Side-chain changes in a nanobody against a glutathione S-transferase family protein

The target is a glutathione S-transferase family protein from Pseudomonadota: MNPNRTVPVLKDNGGEALWETGAILRYLADRYGPSSFWPKTPAERAQVDKWAEWAKLNVALLFTGPVFWRVVRTPEADKDPGAIASALRALHANLLIAEEHLQHSTWLSGDSFTLADIQMGHVLYRYFDIDIARPKLPNLRRYYERLMERPAYLAHVAISYEELRGALPG

The starting nanobody, numbered sequentially like the target and not by an antibody scheme: QVQLQESGGGLVQPGGSLRLSCIASGRTDIIDFTGWFRQVPGKERTFVSGIYSAGDITYYVNSVKGRFTISRDRAKNTVYLQMNSLKPEDTAVYYCAAESFSLDAVYWGQGTQVTVSS

Here is the predicted structure of the unmutated complex.
């Protein structure tokens, strides 16, 4: 039985600590979620966790501070176009890896929507929403469009984006 | 394979309350997540509140925290959204959505209008 019908940390996960969000989601998915979302066997779980950690380390960390903060949170007078351009080149190198992978995989970890797709998708909502130059990434775009159709993705994206925009992180 | 029927919408004064119901029928055992979304004409649907079947874990968008409460009656296959302290900005069509992660399936209801007149 879970006596806390609202988990405060999940509701407060709109801050900057993406790794805390992932750890909490893995804990809740392990205790309460279906096995396709966070598998129970070590081998299957390792595959999901590999992509979740890849997205965090190689996409989210390259995006949130280096791109999002410089483009969205920095006053216009203080913006550094060269730093933004360099950050986008680094990010896009890694998005090209995801682009190639998604040519052969429906979701990051295979044929099933998993926790890894929440981790990747968190970044993609902002990436496609903010005012930046983007290369053509047709597989990633189709993947993002599939995410936008899912209620669970929309629920997590709205929570993360709104709390970051309107809340002062603890 | 899952059908969702919303009810409970209507016209209410600012500060009033409404309770929305989302009744699920068919293969309800496959539902992993149920959420309420709302849409104002000309805008995208936005998340309001959701509940995971496992553990009844709930989520809320900031603008409704403390005012709206999502809950579930497993015996009736019904998810409720209790909406208190309603504001004109809560006016929208409210949709219930259900998702099965393992079947990669999404189901939407037809929506129920909530109007908060100022």
């Amino acid at each position: 039985m879970n006596p806390n019908r609202t988990v405060p940390v999940l509701k407060d996960n709109g801050g900057e600590a993406l790794w805390e969000t992932g750890a909490i989601l893995r804990y809740l998915a392990d205790r309460y979620g279906p096995s396709s979302f966070w598998p129970k066997t070590p081998a299957e779980r390792a595959q999901v966790d590999k992509w979740a950690e890849w997205a965090k380390l190689n996409v989210a960390l390259l995006f949130t501070g280096p791109v999002f903060w410089r483009v969205v949170r920095t006053p216009e007078a203080d913006k550094d176009p060269g730093a933004i351009a360099s950050a986008l080149r680094a990010l896009h190198a890694n998005l090209l890896i995801a682009e190639e992978h998604l040519q052969h995989s429906t979701w990051l970890s295979g044929d099933s929507f998993t926790l890894a797709d929440i981790q990747m998708g968190h970044v993609l909502y902002r990436y496609f929403d903010i005012d930046i130059a983007r290369p053509k990434l047709p597989n990633l775009r189709r993947y993002y469009e599939r995410l936008m159709e899912r209620p669970a993705y929309l629920a997590h994206v709205a929570i993360s984006y709104e709390e970051l925009r309107g809340a002062l992180p603890g | 394979q899952v059908q969702l029927q919303e009810s409970g919408g209507g016209l209410v004064q600012p500060g009033g309350s409404l309770r929305l119901s989302c009744i699920a029928s068919g293969r309800t055992d496959i539902i992993d997540f149920t959420g309420w979304f709302r849409q104002v004409p000309g805008k995208e649907r936005t998340f309001v509140s959701g509940i995971y079947s496992a553990g009844d874990i709930t989520y809320y968008v900031n603008s409704v925290k403390g005012r709206f409460t999502i809950s579930r009656d497993r015996a009736k296959n019904t998810v409720y959204l209790q909406m208190n302290s309603l504001k004109p900005e809560d006016t929208a069509v409210y949709y219930c959505a259900a998702e099965s992660f393992s079947l990669d399936a999404v189901y939407w209801g037809q929506g129920t209008q909530v109007t908060v007149s100022s």

All structures and outcomes here come from computation, not from measurement.

Problem: Do the binder changes T58W and E99L reduce predicted binding relative to the starting design?

Solution: Yes, they reduce it, and the start remains the current lead. In CDR3, Glu99 forms a salt bridge with target Arg150 and a hydrogen bond to the backbone of target Ala152. Leucine can make neither, a likely reason why this candidate has no reliable pose. Thr58 in CDR2 has no lasting contact to lose, though a bulky tryptophan there may also hurt.

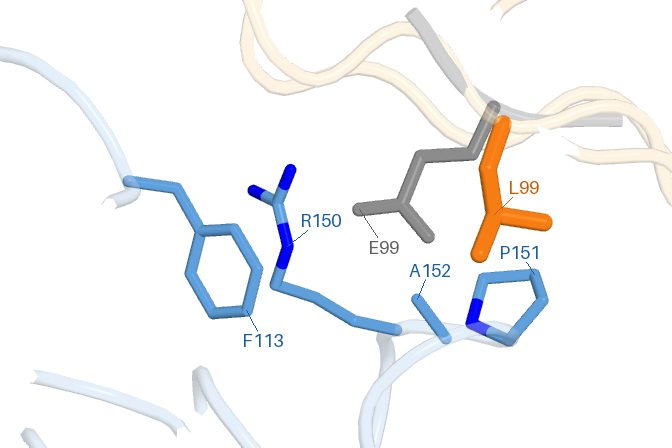
E99L laid onto the earlier pose, with the old side chain gray, the new one orange, and target Phe113, Arg150, Pro151 and Ala152 blue. In every panel, a dashed line is a polar contact in that particular model; the text goes by what most predictions agree on, which may be fewer bonds.

Problem: Is predicted binding impaired by A54W?

Solution: Not at all; it is enhanced, and this candidate becomes the current lead. Ala54 in CDR2 reaches only target Tyr32. Tryptophan lies against the target's helical Leu25, Leu28, Ala29 and Tyr32 and the adjoining loop residues Gly33 and Pro34. Its broad ring probably buries greasy surface that a methyl group leaves uncovered.

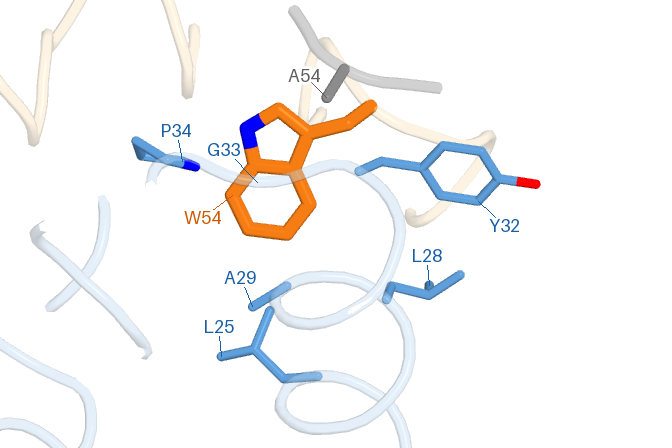
A54W with target Leu25, Leu28, Ala29, Tyr32, Gly33 and Pro34.

Problem: Is the candidate with D32E and S102M a predicted improvement or a regression from the current lead?

Solution: A regression. In CDR1, Glu32 rests on target Pro34 as aspartate does, and in CDR3, Met102 only grazes target Ser36 as serine does. The longer side chains find no new partners, while binder Phe47 loses target Ala158 and Ile159, and binder Tyr59 also loses Ile159. The nanobody may sit slightly differently.

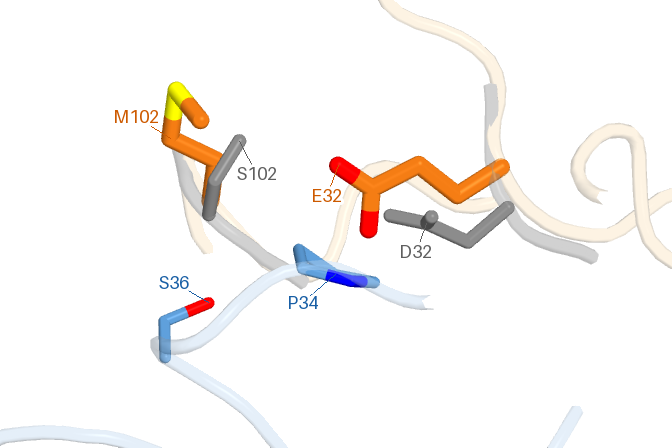
D32E and S102M with target Pro34 and Ser36.

Problem: With F33Y and D104Q, in which direction does predicted binding move?

Solution: Sharply downward, with no dependable pose. Phe33 in CDR1 covers the target's helical Pro151, Ala152 and Ala155, a nonpolar patch that may have no room for a hydroxyl. Asp104 in CDR3 forms a salt bridge with target Arg150, which neutral glutamine cannot do. Either change could be responsible.

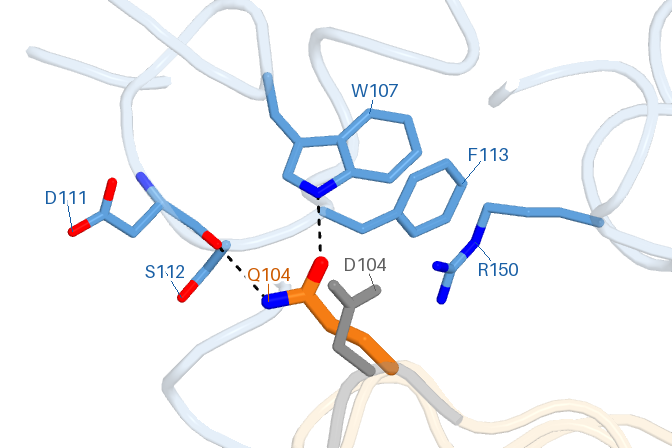
D104Q with target Trp107, Asp111, Phe113 and Arg150.

Problem: If a candidate with W54A and S102A were built, would it be expected to beat the current lead?

Solution: Probably not; it would fall short. Ala54 merely brushes target Leu28 and Tyr32, giving up the tryptophan's broad coverage, and binder Phe47 loses target Ile159. Ala102 gains a backbone hydrogen bond to target Ser36, apparently too little to compensate. This agrees with the earlier gain from A54W alone.

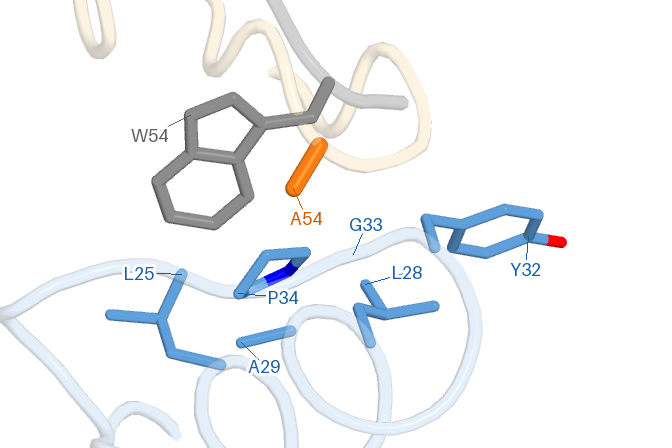
W54A with target Leu25, Leu28, Ala29, Tyr32, Gly33 and Pro34.

Problem: Do E99D and D104N reduce predicted binding?

Solution: No, they increase it, and both enter the current lead. The shorter Asp99 keeps the salt bridge to target Arg150 and the hydrogen bond to the Ala152 backbone, and now also presses against Ala152. Asn104 trades its salt bridge for hydrogen bonds to target Trp107, Arg150 and the Asp111 backbone. A shorter acid may fit more snugly, but the two contributions cannot be separated.

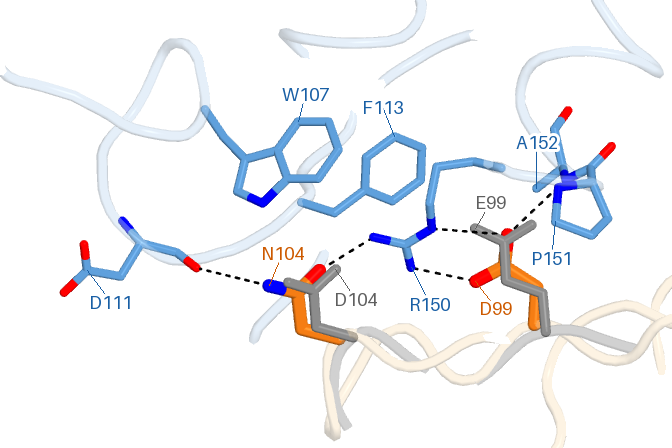
E99D and D104N with target Trp107, Asp111, Arg150, Pro151 and Ala152.

Problem: Is predicted binding impaired by F33I and Y52V?

Solution: Yes, severely, and the model settles on no convincing pose. Phe33 covers target Pro151, Ala152 and Ala155, while Tyr52 in CDR2 touches target Leu25 and hydrogen-bonds to His156. The smaller, branched replacements remove both flat rings and the hydroxyl together, so neither change can be singled out.

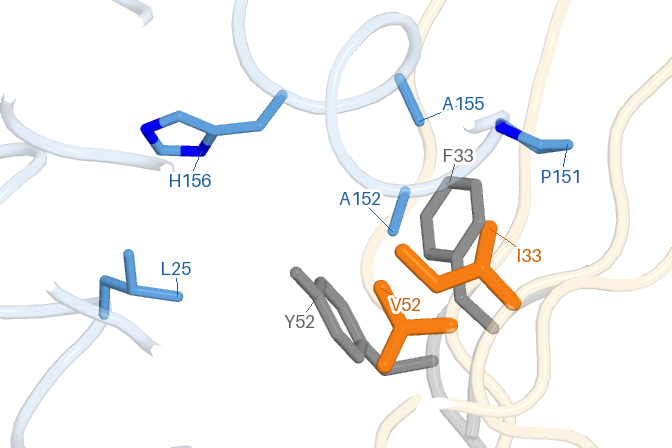
F33I and Y52V with target Leu25, Pro151, Ala152, Ala155 and His156.

Problem: In predicted binding, is D32W an improvement or a regression?

Solution: A large regression, with no trustworthy pose. Binder Asp32 lies against Pro34 in a target loop. Tryptophan often stacks well on proline, but here it may be too bulky or may disturb CDR1. The earlier setback involving glutamate also fits a preference for a short side chain.

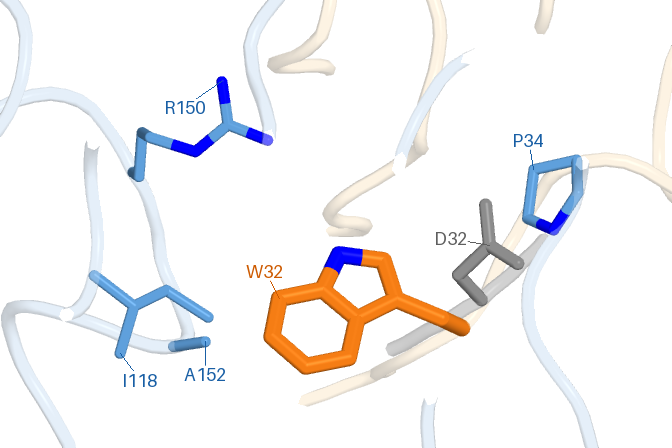
D32W with target Pro34, Ile118, Arg150 and Ala152.

Problem: Which way does predicted binding move with Y52M and D56Y?

Solution: Upward, and the current lead takes on both CDR2 changes. Met52 gives up the tyrosine's contacts with target Leu25 and His156, and Tyr56 replaces an aspartate that only skims target Asn4. Neither new residue holds a steady contact in this model. The pose shifts: binder Asp99 and Ser102 settle against target Arg150 and Pro34, respectively, while binder Trp54 leaves target Leu25 and binder Tyr59 leaves target Thr21. The contacts do not clearly explain the gain.

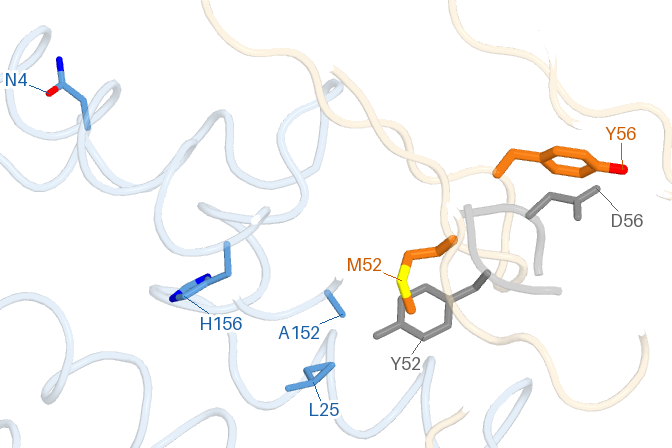
Y52M and D56Y with target Asn4, Leu25, Ala152 and His156.

Problem: Would a Y59G candidate be expected to outperform the current lead?

Solution: Probably not; it would bind less well. Tyr59 in CDR2 lies against target Gly14 and Ile159, whereas glycine hardly reaches Ile159. Binder Trp54 picks up target Pro34 and binder Ile57 picks up target Leu10, but these gains seem not to replace the ring. Glycine may also loosen the backbone.

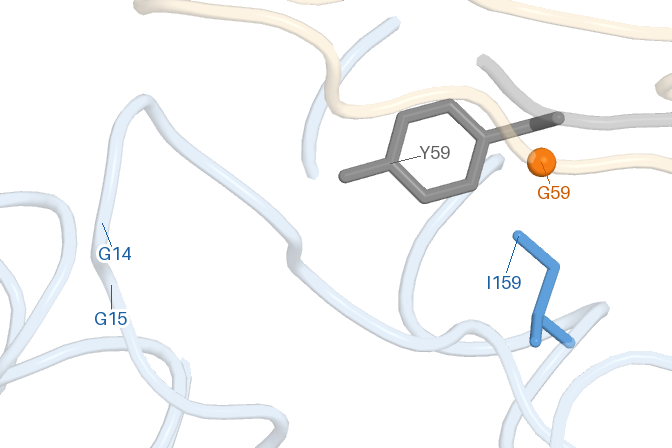
Y59G with target Gly14, Gly15 and Ile159.

Problem: Do I30S and N104D reduce predicted binding?

Solution: No, they increase it, and this becomes the current lead. Asp104 loses the hydrogen bond to the target's Asp111 backbone, but restores the salt bridge with Arg150 and keeps its packing and hydrogen bond with Trp107. Position 30 in CDR1 has no consistent target contact as either residue. The restored charge is a plausible cause, though serine may help indirectly.

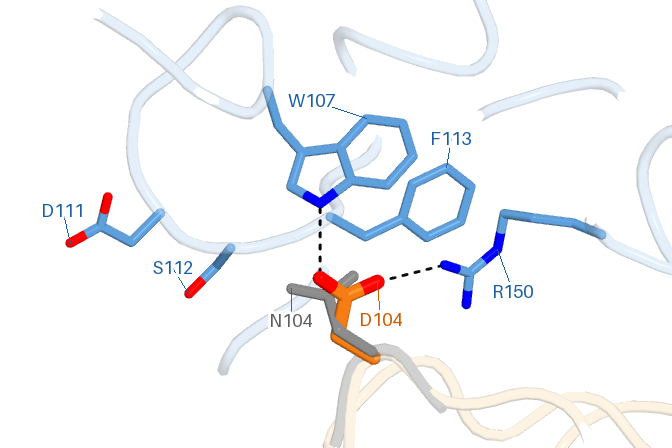
N104D with target Trp107, Asp111, Phe113 and Arg150.

Problem: Is predicted binding impaired by W54Y and A105I?

Solution: Yes, greatly. Trp54 now spans target Leu18, Leu28, Ala29, Tyr32, Gly33 and Phe37, and tyrosine retains only Tyr32 and Gly33. In CDR3, Ile105 stays at the fringe of target Arg150, like alanine, while binder Asp99 loses its packing against that arginine. The smaller, more polar ring probably covers the hydrophobic patch poorly, though isoleucine may share the blame.

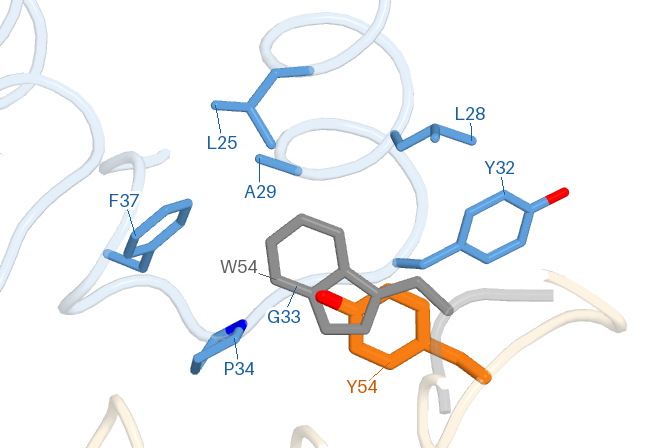
W54Y with target Leu28, Ala29, Tyr32, Gly33 and Phe37.

Problem: Is the candidate with D99G and F101I a predicted improvement or a regression?

Solution: A large regression, and its pose is uncertain. Glycine removes the carboxylate that holds target Arg150 and the Ala152 backbone. Phe101, also in CDR3, nestles against target Phe37, Phe113 and Ala152, an aromatic setting that isoleucine probably fills less well. Either loss could matter.

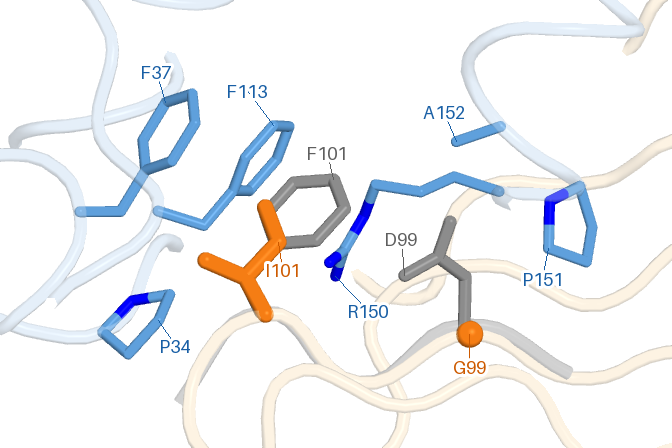
F101I and D99G laid onto the earlier pose, with target Phe37, Phe113, Arg150 and Ala152.

Problem: In which direction do A98H and S100F move predicted binding?

Solution: Downward. In CDR3, His98 loses the alanine's faint contact with target Pro151. Phe100 keeps the serine's hydrogen bond to target Arg150, which comes from the binder's backbone, and its ring adds no contact. Binder Asp99, between them, loses its packing on target Ala152, suggesting that larger neighbors distort the loop.

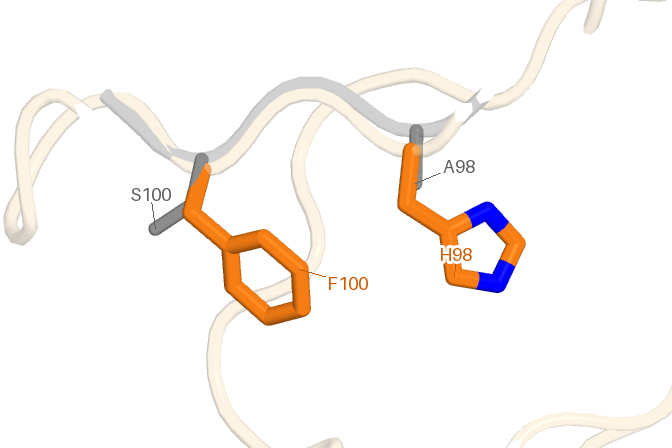
S100F and A98H, with no target residue near enough to be drawn.

Problem: If built, would a candidate with F33Y and D99S be expected to beat the current lead?

Solution: Probably not; it would fall far short, and no reliable pose emerges. Tyrosine again brings a hydroxyl to the Phe33 site on target Pro151, Ala152 and Ala155. Serine can hydrogen-bond but cannot replace the salt bridge from Asp99 to target Arg150. Both changes plausibly weaken the same part of the interface.

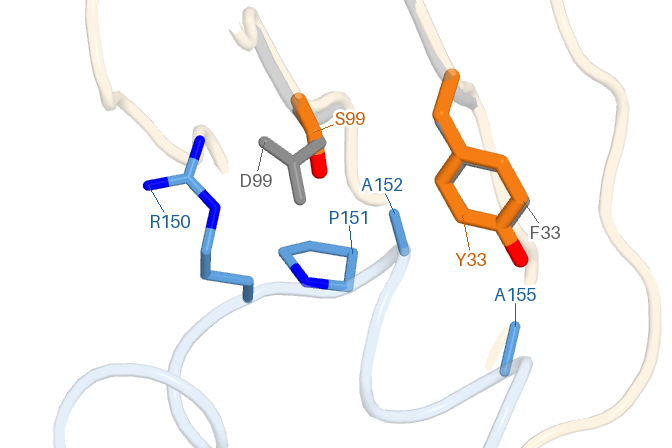
F33Y and D99S laid onto the earlier pose, with target Arg150, Pro151, Ala152 and Ala155.

Problem: Do F33I and D104N reduce predicted binding?

Solution: Yes, by a wide margin. Ile33 keeps target Pro151 and Ala152 but misses Ala155. Asn104 hydrogen-bonds to target Arg150 and the Asp111 backbone, losing the salt bridge and the contacts with Trp107. Binder Tyr59 and Phe101 gain target Ala155 and Pro34, respectively, but framework Phe47 leaves target Ala158, and framework Val61 and Asn62 leave target Glu162. Since Asn104 served in earlier leads, Ile33 is the likelier main cause.

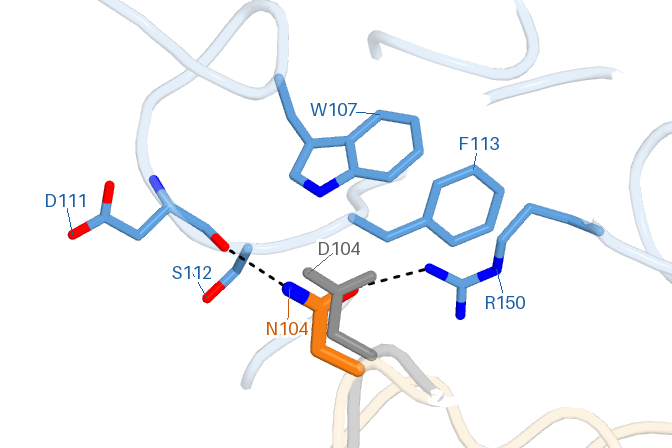
D104N with target Trp107, Asp111, Phe113 and Arg150.

Problem: Is predicted binding impaired by Y59S and F101S?

Solution: Yes, heavily, and the model cannot place the nanobody with confidence. Tyr59 now rests on target Gly15, and Phe101 on target Phe37, Phe113 and Ala152. Small, polar serines probably leave both surfaces uncovered. Removing the ring at position 59 has already hurt on its own, so the share due to F101S is unknown.

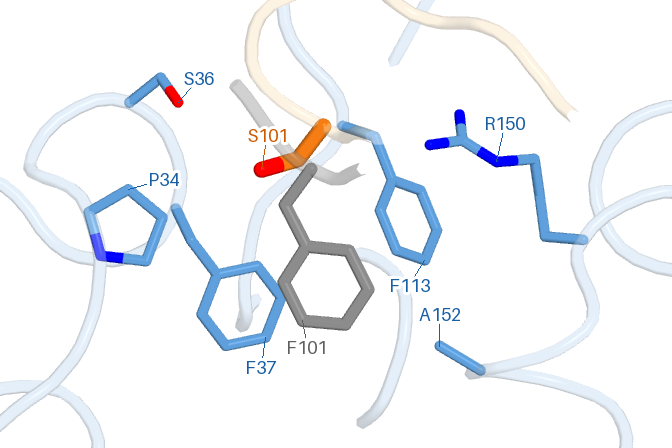
F101S with target Pro34, Phe37, Phe113, Arg150 and Ala152.

The best design carries I30S, Y52M, A54W, D56Y and E99D, with position 104 back to aspartate. It is predicted to bind far better than the start, with a confidently modelled interface.

Its sequence is: QVQLQESGGGLVQPGGSLRLSCIASGRTDSIDFTGWFRQVPGKERTFVSGIMSWGYITYYVNSVKGRFTISRDRAKNTVYLQMNSLKPEDTAVYYCAADSFSLDAVYWGQGTQVTVSS

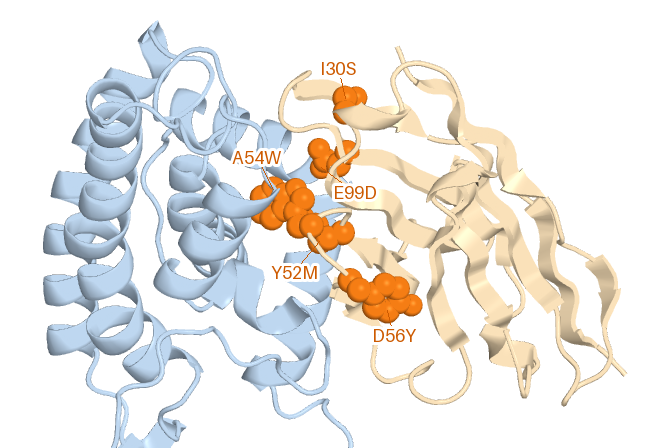
The final complex, with the target pale blue, the binder pale orange, and side chains that differ from the start as orange spheres.

Against this target, the predictions favor tryptophan at binder position 54, covering the hydrophobic patch around target Leu28 and Tyr32, and tyrosine over glycine at binder position 59. They favor short acids at binder positions 99 and 104 to pair with target Arg150, although asparagine at 104 can be tolerated. They also favor binder Phe33 over the target helix bearing Pro151, Ala152 and Ala155, and binder Phe101 against target Phe37 and Phe113. The support for positions 33, 99, 101 and 104 comes only from paired changes. The framework contributes too, with Phe37 and Phe47 lying along that same helix and Asn62 hydrogen-bonding to target Glu162.

The predictions argue against shrinking the aromatic residues at binder positions 33, 54, 59 and 101, adding a hydroxyl at 33, or removing the charge at 99. They also disfavor bulk at binder position 32 and, less certainly, at 98 and 100, where larger side chains find no new partner.